Designing a nanobody against a Turicibacter dTTP/UTP pyrophosphatase

The target was a dTTP/UTP pyrophosphatase from Turicibacter, an enzyme that hydrolyzes nucleoside triphosphates.

Target sequence: MGIILASQSPRRKELLELAGIEHRVVVSAVDEVMDADLDVAGQVQDLAIQKACAVADLFESETVIGADTIVVCDGKILGKPKNEEDAFNTLKNLSGRKHQVMTGVSIINKEKELLTSFVNITDVEFYYVTDEWILNYIKSGEPMDKAGSYGIQGKGFELVKSISGDYYSVMGLPIAQLKRTLTHLNLI

The binder was a nanobody of 119 residues, numbered here sequentially along the chain rather than by an antibody scheme.

Starting nanobody: EVQLLESGGGLVQPGGSLRLSCAASGRSISNFLMAWFRQAPGKERELVSEINVLGYTNYADSVKGRFTISRDNSKNTLYLQMNSLKPEDTAVYYCNAINLRRGKLNKYWGQGTLVTVSS

Computed backbone of the complex, before any changes:
Amino acid sequence: MGIILASQSPRRKELLELAGIEHRVVVSAVDEVMDADLDVAGQVQDLAIQKACAVADLFESETVIGADTIVVCDGKILGKPKNEEDAFNTLKNLSGRKHQVMTGVSIINKEKELLTSFVNITDVEFYYVTDEWILNYIKSGEPMDKAGSYGIQGKGFELVKSISGDYYSVMGLPIAQLKRTLTHLNLI
Amino acid sequence: EVQLLESGGGLVQPGGSLRLSCAASGRSISNFLMAWFRQAPGKERELVSEINVLGYTNYADSVKGRFTISRDNSKNTLYLQMNSLKPEDTAVYYCNAINLRRGKLNKYWGQGTLVTVSS
């Protein structure tokens, strides 16, 4: 039995490698279906389950890990920017303020009839940054594939004043909790 | 087919305690991901707590340290022990269950039980 990461995120792949977890990447095209009746934590969990289930349908004897990460400010989900103007407006809004990063994780193995999930919620506070800094950051390209228009690992380090929670969850995967969960389930 | 029925809600003073139950019928819940959600008037349904098949639990920050989720597979029942209740805990509480069966993801909700915390 192997482990499949149902995500194209290079950061999630990197974190599994850091943890010494052998895996392969397999993704499926999944139309995300948001359940408007759920709060944002429930929605991110549901999306992580949907992503894992889509791949597990194809690989019934494998352990499949799905994940979804959202950035939430003032109760609003901040997705990936649609363009550079959207990235600028998002970063300007986050400057000098607190927000939350939520990562849902799902583990599915159909042969074992195993389904489990959890949601990590991490508080992040930004320093104030100038418009000039934001424009230069966007020029690097780093914001354009990331929820909330930033990455904590890369050049976006200048933004982060404090974190309460899991740094790796902000990167896209709460790898310590995931590894502990996989170990206790005897899946690694 | 699984049916979920919540009970144990009611009116309680701030600082008080309640224990919610979610009785499942139809099939054993031993292999289900179980959760409690709550919904206050005019708000989305909030994830309160969850428990997996190995008994690992998670809690919303707003209830951590005050609420305890548990399950009794022999009684096919999920519980939520709620201590040190606050007015902001006032909501309808819903039991949720998710499993995989025959390659299909199945989601079940109970009808809810009302918890009111007021002086």
């Amino acid at each position: 039995m192997g482990i499949i990461l149902a995500s194209q995120s290079p950061r999630r792949k990197e974190l599994l490698e850091l943890a010494g977890i052998e895996h392969r990447v397999v993704v499926s095209a999944v139309d995300e279906v948001m359940d408007a009746d759920l709060d944002v934590a429930g929605q991110v969990q549901d999306l992580a389950i949907q992503k894992a289930c889509a791949v597990a349908d194809l690989f019934e004897s494998e352990t499949v890990i799905g994940a979804d990460t959202i950035v939430v400010c003032d109760g609003k989900i901040l997705g990936k920017p649609k363009n550079e103007e959207d990235a600028f407006n998002t970063l300007k809004n986050l400057s000098g303020r607190k927000h939350q990063v939520m990562t849902g994780v799902s583990i599915i193995n159909k042969e074992k009839e195993l389904l489990t999930s959890f949601v990590n919620i991490t508080d992040v506070e930004f320093y104030y940054v100038t418009d000039e800094w934001i424009l230069n950051y966007i020029k690097s390209g780093e914001p354009m594939d990331k929820a909330g228009s930033y990455g904590i690992q890369g050049k976006g380090f200048e933004l982060v004043k404090s974190i309460s929670g899991d740094y790796y969850s902000v990167m896209g995967l709460p790898i310590a909790q995931l590894k502990r969960t996989l170990t206790h389930l005897n899946l690694i | 087919e699984v049916q979920l029925l919540e009970s144990g809600g009611g009116l309680v003073q701030p600082g008080g305690s309640l224990r919610l139950s979610c009785a499942a019928s139809g099939r054993s819940i031993s292999n289900f991901l179980m959760a409690w959600f709550r919904q206050a008037p005019g708000k989305e349904r909030e994830l309160v707590s969850e428990i997996n098949v190995l008994g690992y639990t998670n809690y919303a920050d707003s209830v951590k340290g005050r609420f305890t989720i548990s399950r009794d597979n022999s009684k096919n029942t999920l519980y939520l022990q709620m201590n040190s209740l606050k007015p902001e805990d006032t909501a309808v509480y819903y039991c949720n269950a998710i499993n995989l069966r025959r390659g299909k993801l199945n989601k079940y909700w109970g009808q809810g039980t009302l918890v009111t915390v007021s002086s």

The site centered on a target strand around L115 and T116. Nearby lay a helix carrying Q45, D46 and I49, another carrying Q177, H184 and L185, and a loop containing L38 and D39. The nanobody met this surface with framework residues as well as its CDR loops.

Every structure and outcome here reflects a computer prediction of the interface, and none was measured in a lab. Each variant was made from the best design so far, called the template, and compared with it.

1. With L to N at position 33, the predicted complex appeared less stable than the template. In CDR1, the binder's L33 had rested against the target's L115, whereas the asparagine version could not be placed reliably. Swapping a greasy side chain for a small polar amide plausibly gave up that hydrophobic contact, though there was no dependable structure to confirm it. The starting design remained the template.

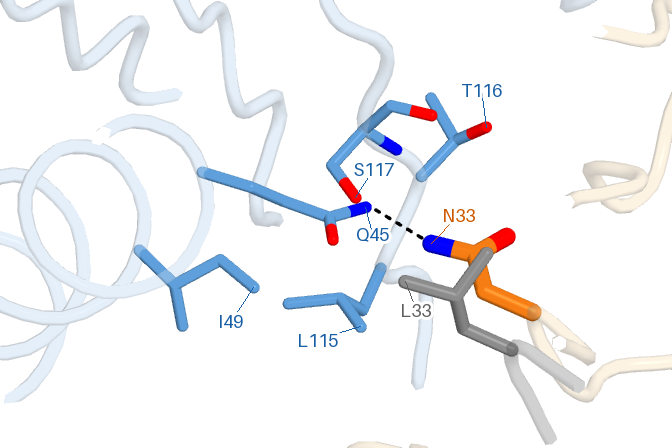
L to N at position 33, with the old side chain in gray, the new one in orange, and target residues including Q45, I49 and L115 in blue. Here and below, any dashes link polar atoms that lie close in one sampled model; the text goes by what most predictions agree on, which may be fewer bonds.

2. The predicted binding outcome for L to V at position 54 was a large gain. This CDR2 leucine had touched only the target's L185, while valine nestled against T181, H184 and L185. The binder's V53 also gained contact with T116, and its Y56 traded a hydrogen bond to H184 for contacts with Q177 and R180. The shorter, branched side chain probably let the whole loop sit more snugly against the helix. This variant became the template.

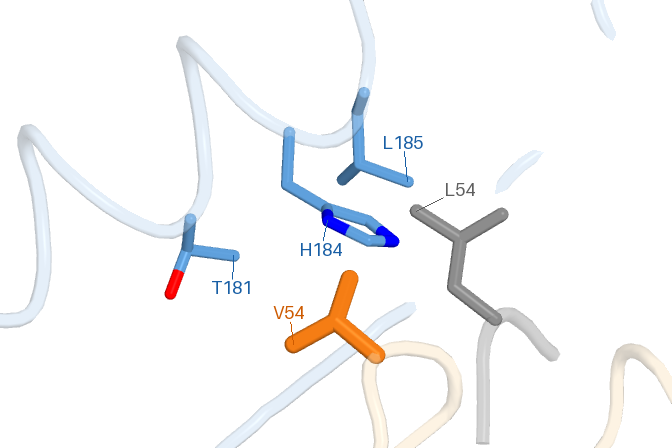
L to V at position 54, beside the target's T181, H184 and L185.

3. According to the prediction, L to Q at position 33 made the binder much worse at holding the target. In the template, L33 lay against the target's L115 and S117. Glutamine has more reach than asparagine, but it too left the pose uncertain. Losing a nonpolar contact with L115 was again a possible cause, and the change was dropped.

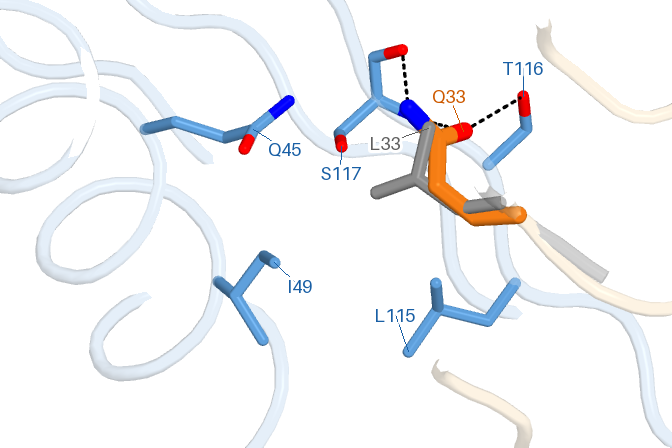
L to Q at position 33, near the target's L115, T116 and S117.

4. Next came N to E at position 58, which in the model appeared to impair binding. The template's N58, in CDR2, made a hydrogen bond to the backbone of the target's V119. Glutamate bonded to Q177 instead, and the binder lost its contacts from L47 to G42 and from V54 to T181. The longer, charged side chain seemed to find a new partner at the expense of the surrounding fit, so asparagine stayed.

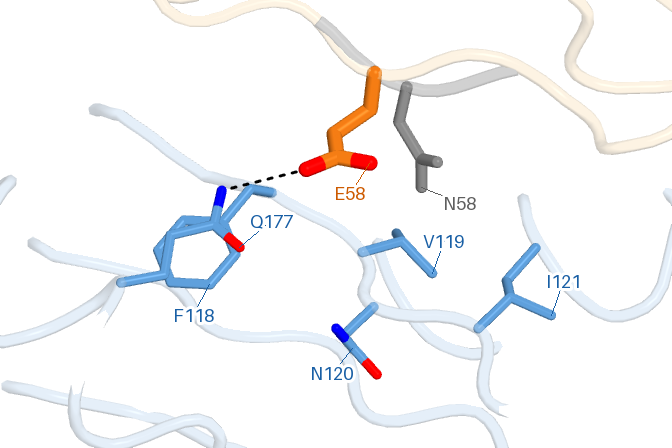
N to E at position 58, with the target's F118, V119 and Q177.

5. Carrying L to D at position 100, the modeled complex looked far less stable than the template. This CDR3 leucine had lain against the target's K110, E113 and L114, and with aspartate no trustworthy arrangement emerged. Aspartate offers little nonpolar surface and would bring a negative charge near E113, either of which could have outweighed any attraction to K110. Leucine was kept.

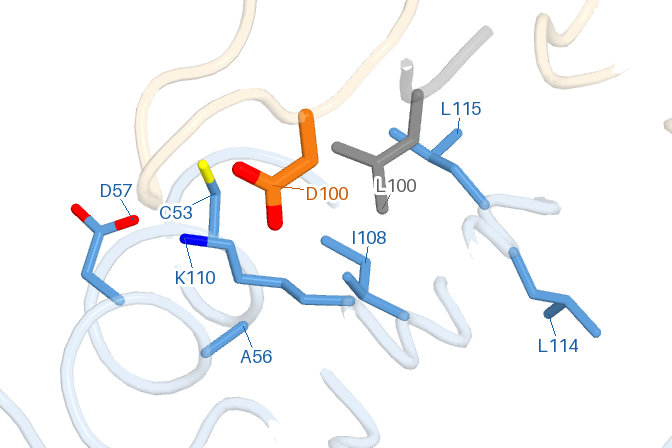
L to D at position 100, among the target's I108, K110, L114 and L115.

6. For N to G at position 99 together with G to R at position 103, the computed result was a gain. N99 had made no lasting target contact, and the new glycine only grazed L115. At position 103, arginine kept glycine's backbone hydrogen bond to K110, added one to E113, leaned on K110 and E111, and formed a salt bridge with E60. The binder's L100 gained contact with L115 and its L105 with C53, while L33 and L105 both lost their hold on L115. Arginine suited this acidic corner chemically, and glycine may have let CDR3 bend differently, but their contributions could not be separated. Both entered the template.

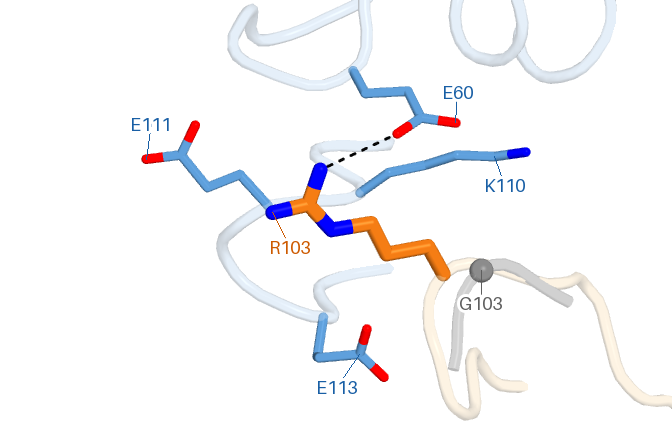
G to R at position 103, with the target's E60, K110, E111 and E113.

7. The prediction for L to H at position 33 was a much weaker grip on the target. By now L33 only brushed the target's Q45 and S117, yet histidine left the complex without a well-defined pose. Such light contacts did not explain so large a loss, although a rigid ring may have been hard to accommodate there. The template was unchanged.

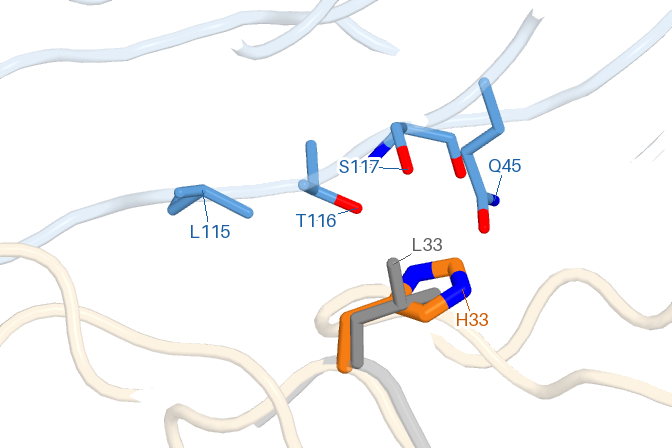
L to H at position 33, near the target's Q45, L115 and S117.

8. The next variant modeled Y to V at position 56, and it appeared to impair binding severely. The CDR2 tyrosine had rested on the target's Q177, while valine made no consistent contact at all. Valine was probably too short to reach the surface that the ring had covered. Tyrosine stayed.

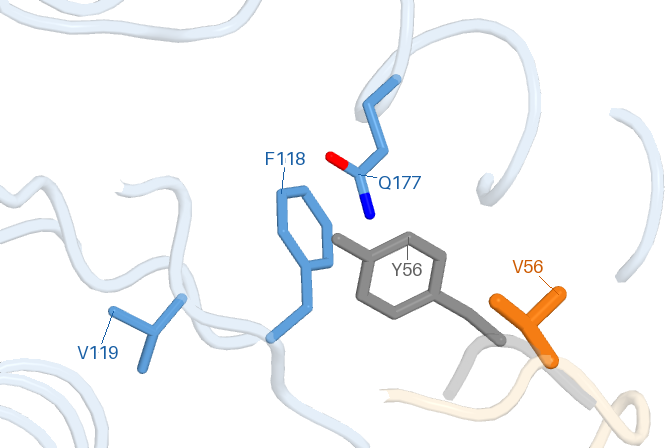
Y to V at position 56, facing the target's F118, V119 and Q177.

9. With both L to Q at position 33 and Y to S at position 56, the predicted complex appeared about as stable as the template. Where leucine had only skimmed the target, Q33 formed hydrogen bonds to T116 and S117, including the S117 backbone. S56 lost tyrosine's contact with Q177, the binder's V53 lost its backbone bond and packing with T116, and V54 came away from T181. New bonds in CDR1 may have offset a looser CDR2. Glutamine had fared badly alone on an earlier template, so its effect seemed to depend on its surroundings. Neither change was carried forward.

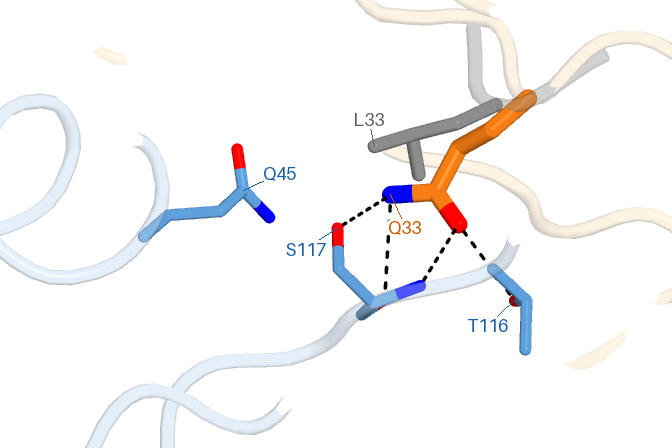
L to Q at position 33, beside the target's Q45, T116 and S117.

10. Combining N to R at position 52 with G to S at position 99 gave a large loss in predicted binding. The binder's N52 had made a hydrogen bond to the backbone of the target's S117, and G99 had lightly touched L115. The variant could not be positioned with any certainty. Arginine may have been too bulky beside the strand, or serine may have restricted a bend in CDR3, but the pair did not reveal which mattered. Both were discarded.

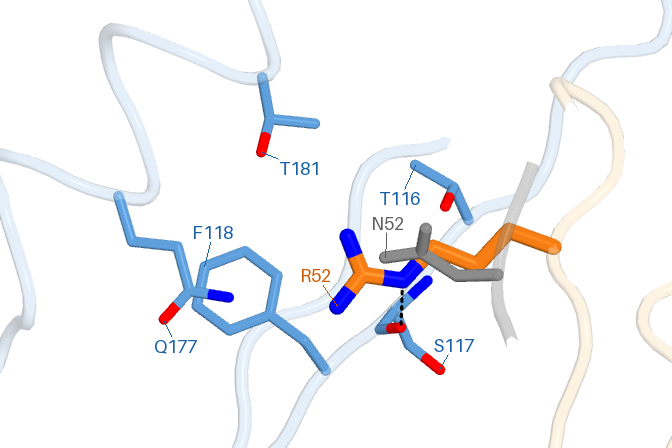
N to R at position 52, with the target's T116, S117 and F118.

11. According to the model, L to F at position 105 plus K to R at position 107 left the binder far worse at holding the target. Locally, these CDR3 changes looked harmless: phenylalanine kept leucine's contacts with I49 and C53 and added L115, and arginine preserved the salt bridge with D46. Elsewhere, the binder lost backbone hydrogen bonds from V53 to T116 and from R102 to E113, along with the V54 contact to T181. The extra bulk may have shifted the nanobody, though neither change could be blamed individually. The template stood.

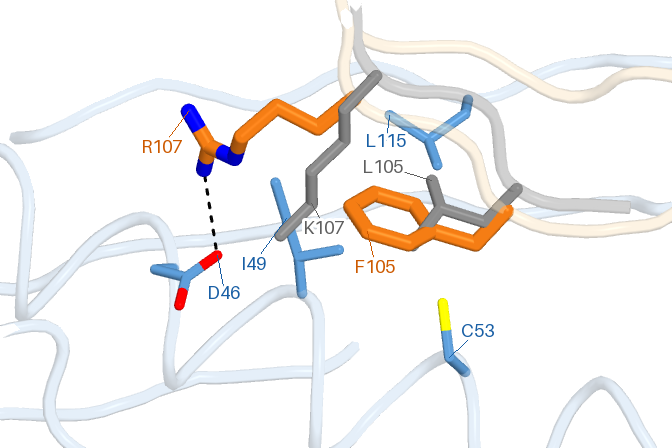
L to F at position 105 and K to R at position 107, with the target's D46, I49, C53 and L115.

12. Modeled next was L to T at position 105, which appeared to weaken binding greatly. Threonine touched the target's L115 but gave up both I49 and C53, and the backbone bond from the binder's R102 to E113 disappeared. A short, partly polar side chain probably filled this hydrophobic patch poorly. The change was not kept.

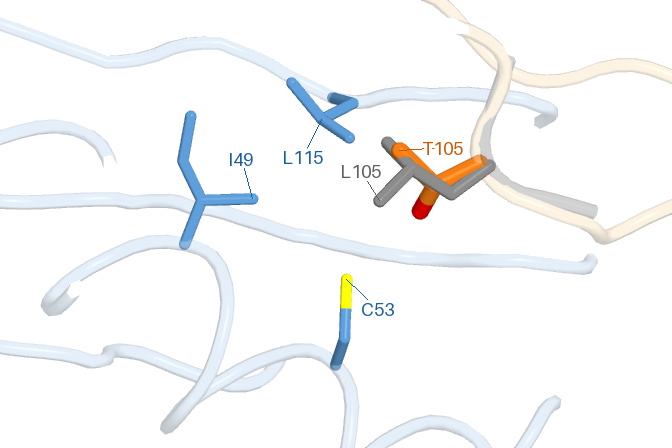
L to T at position 105, near the target's I49, C53 and L115.

13. Carrying L to M at position 105, the complex was predicted to be more stable than the template. Methionine kept the contact with the target's C53 and exchanged I49 for L115. Its long, flexible side chain may have spanned the patch without the bulk of a ring. The bond from the binder's R102 to E113 was lost here too, so that loss alone was unlikely to explain the two previous results. This variant became the template.

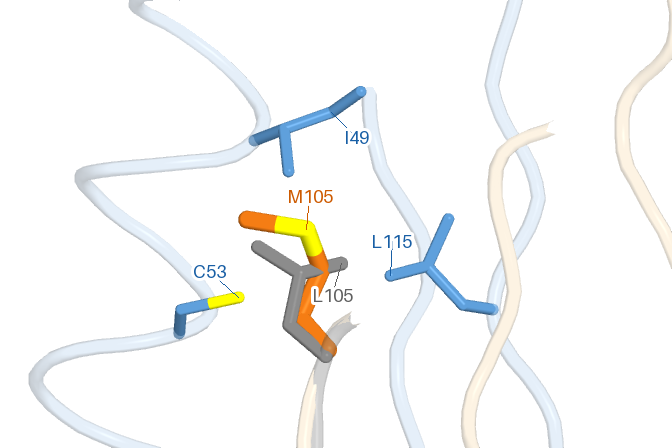
L to M at position 105, among the target's I49, C53 and L115.

14. Against that template, the expected effect of Y to L at position 56 was a loss of binding. Tyrosine now lay against the target's F118 and Q177, whereas leucine only grazed Q177 and T181. Being hydrophobic was apparently not enough, and the reach and flat face of the ring seemed to matter. Tyrosine was retained.

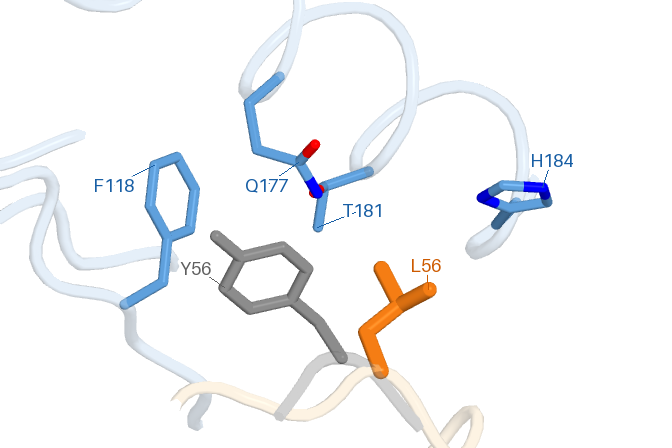
Y to L at position 56, with the target's F118, Q177 and T181.

15. By prediction, Y to H at position 56 together with L to F at position 100 made the binder much worse at holding the target. Histidine touched Q177 and formed a hydrogen bond with it, but lost F118. Phenylalanine kept leucine's contacts with K110, E113, L114 and L115 and added I108. The binder's R102 regained its bond to E113, while M105 moved from C53 to I49. The lost F118 and C53 contacts may have mattered, but the contacts did not clearly explain so large a drop or assign it to either change. Both were dropped.

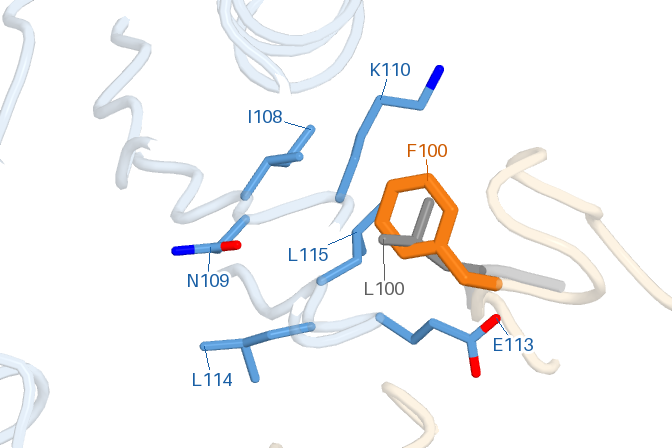
L to F at position 100, among the target's I108, K110, E113, L114 and L115.

The best design overall was variant 13, with L to V at position 54, N to G at position 99, G to R at position 103 and L to M at position 105. Its interface was modeled with confidence, and it was predicted to bind far better than the start.

Final nanobody: EVQLLESGGGLVQPGGSLRLSCAASGRSISNFLMAWFRQAPGKERELVSEINVVGYTNYADSVKGRFTISRDNSKNTLYLQMNSLKPEDTAVYYCNAIGLRRRKMNKYWGQGTLVTVSS

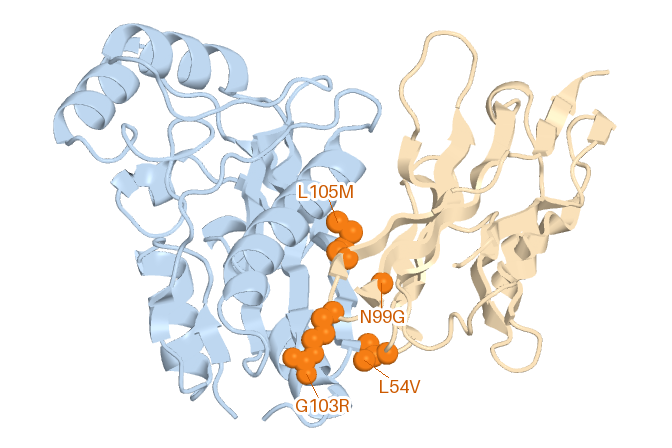
The final complex, with the target in pale blue, the binder in pale orange, and the side chains that differ from the start as orange spheres.

The predictions favored a binder that gripped the target's strand and neighboring helices with side chains of closely matched size. In CDR2, that meant a compact valine at 54 against T181, H184 and L185, tyrosine at 56 against F118 and Q177, and asparagines at 52 and 58 bonding to the strand's backbone. In CDR3, it meant leucine at 100 and a flexible methionine at 105 around the target's L115, plus the pairing of glycine at 99 with an arginine at 103 that reached E60. The binder's K107 paired with D46, and its framework held the L38 and D39 loop, though that framework patch was never varied.

The predictions argued against acidic residues at 58 or 100, threonine at 105, smaller side chains at 56, and polar replacements made alone at 33. Bulkier residues at 52, 100 and 105 also appeared in losing variants, but only alongside other changes. Extra contacts at one position did not guarantee a better predicted complex, especially when CDR2 lost part of its hold on T116 and T181.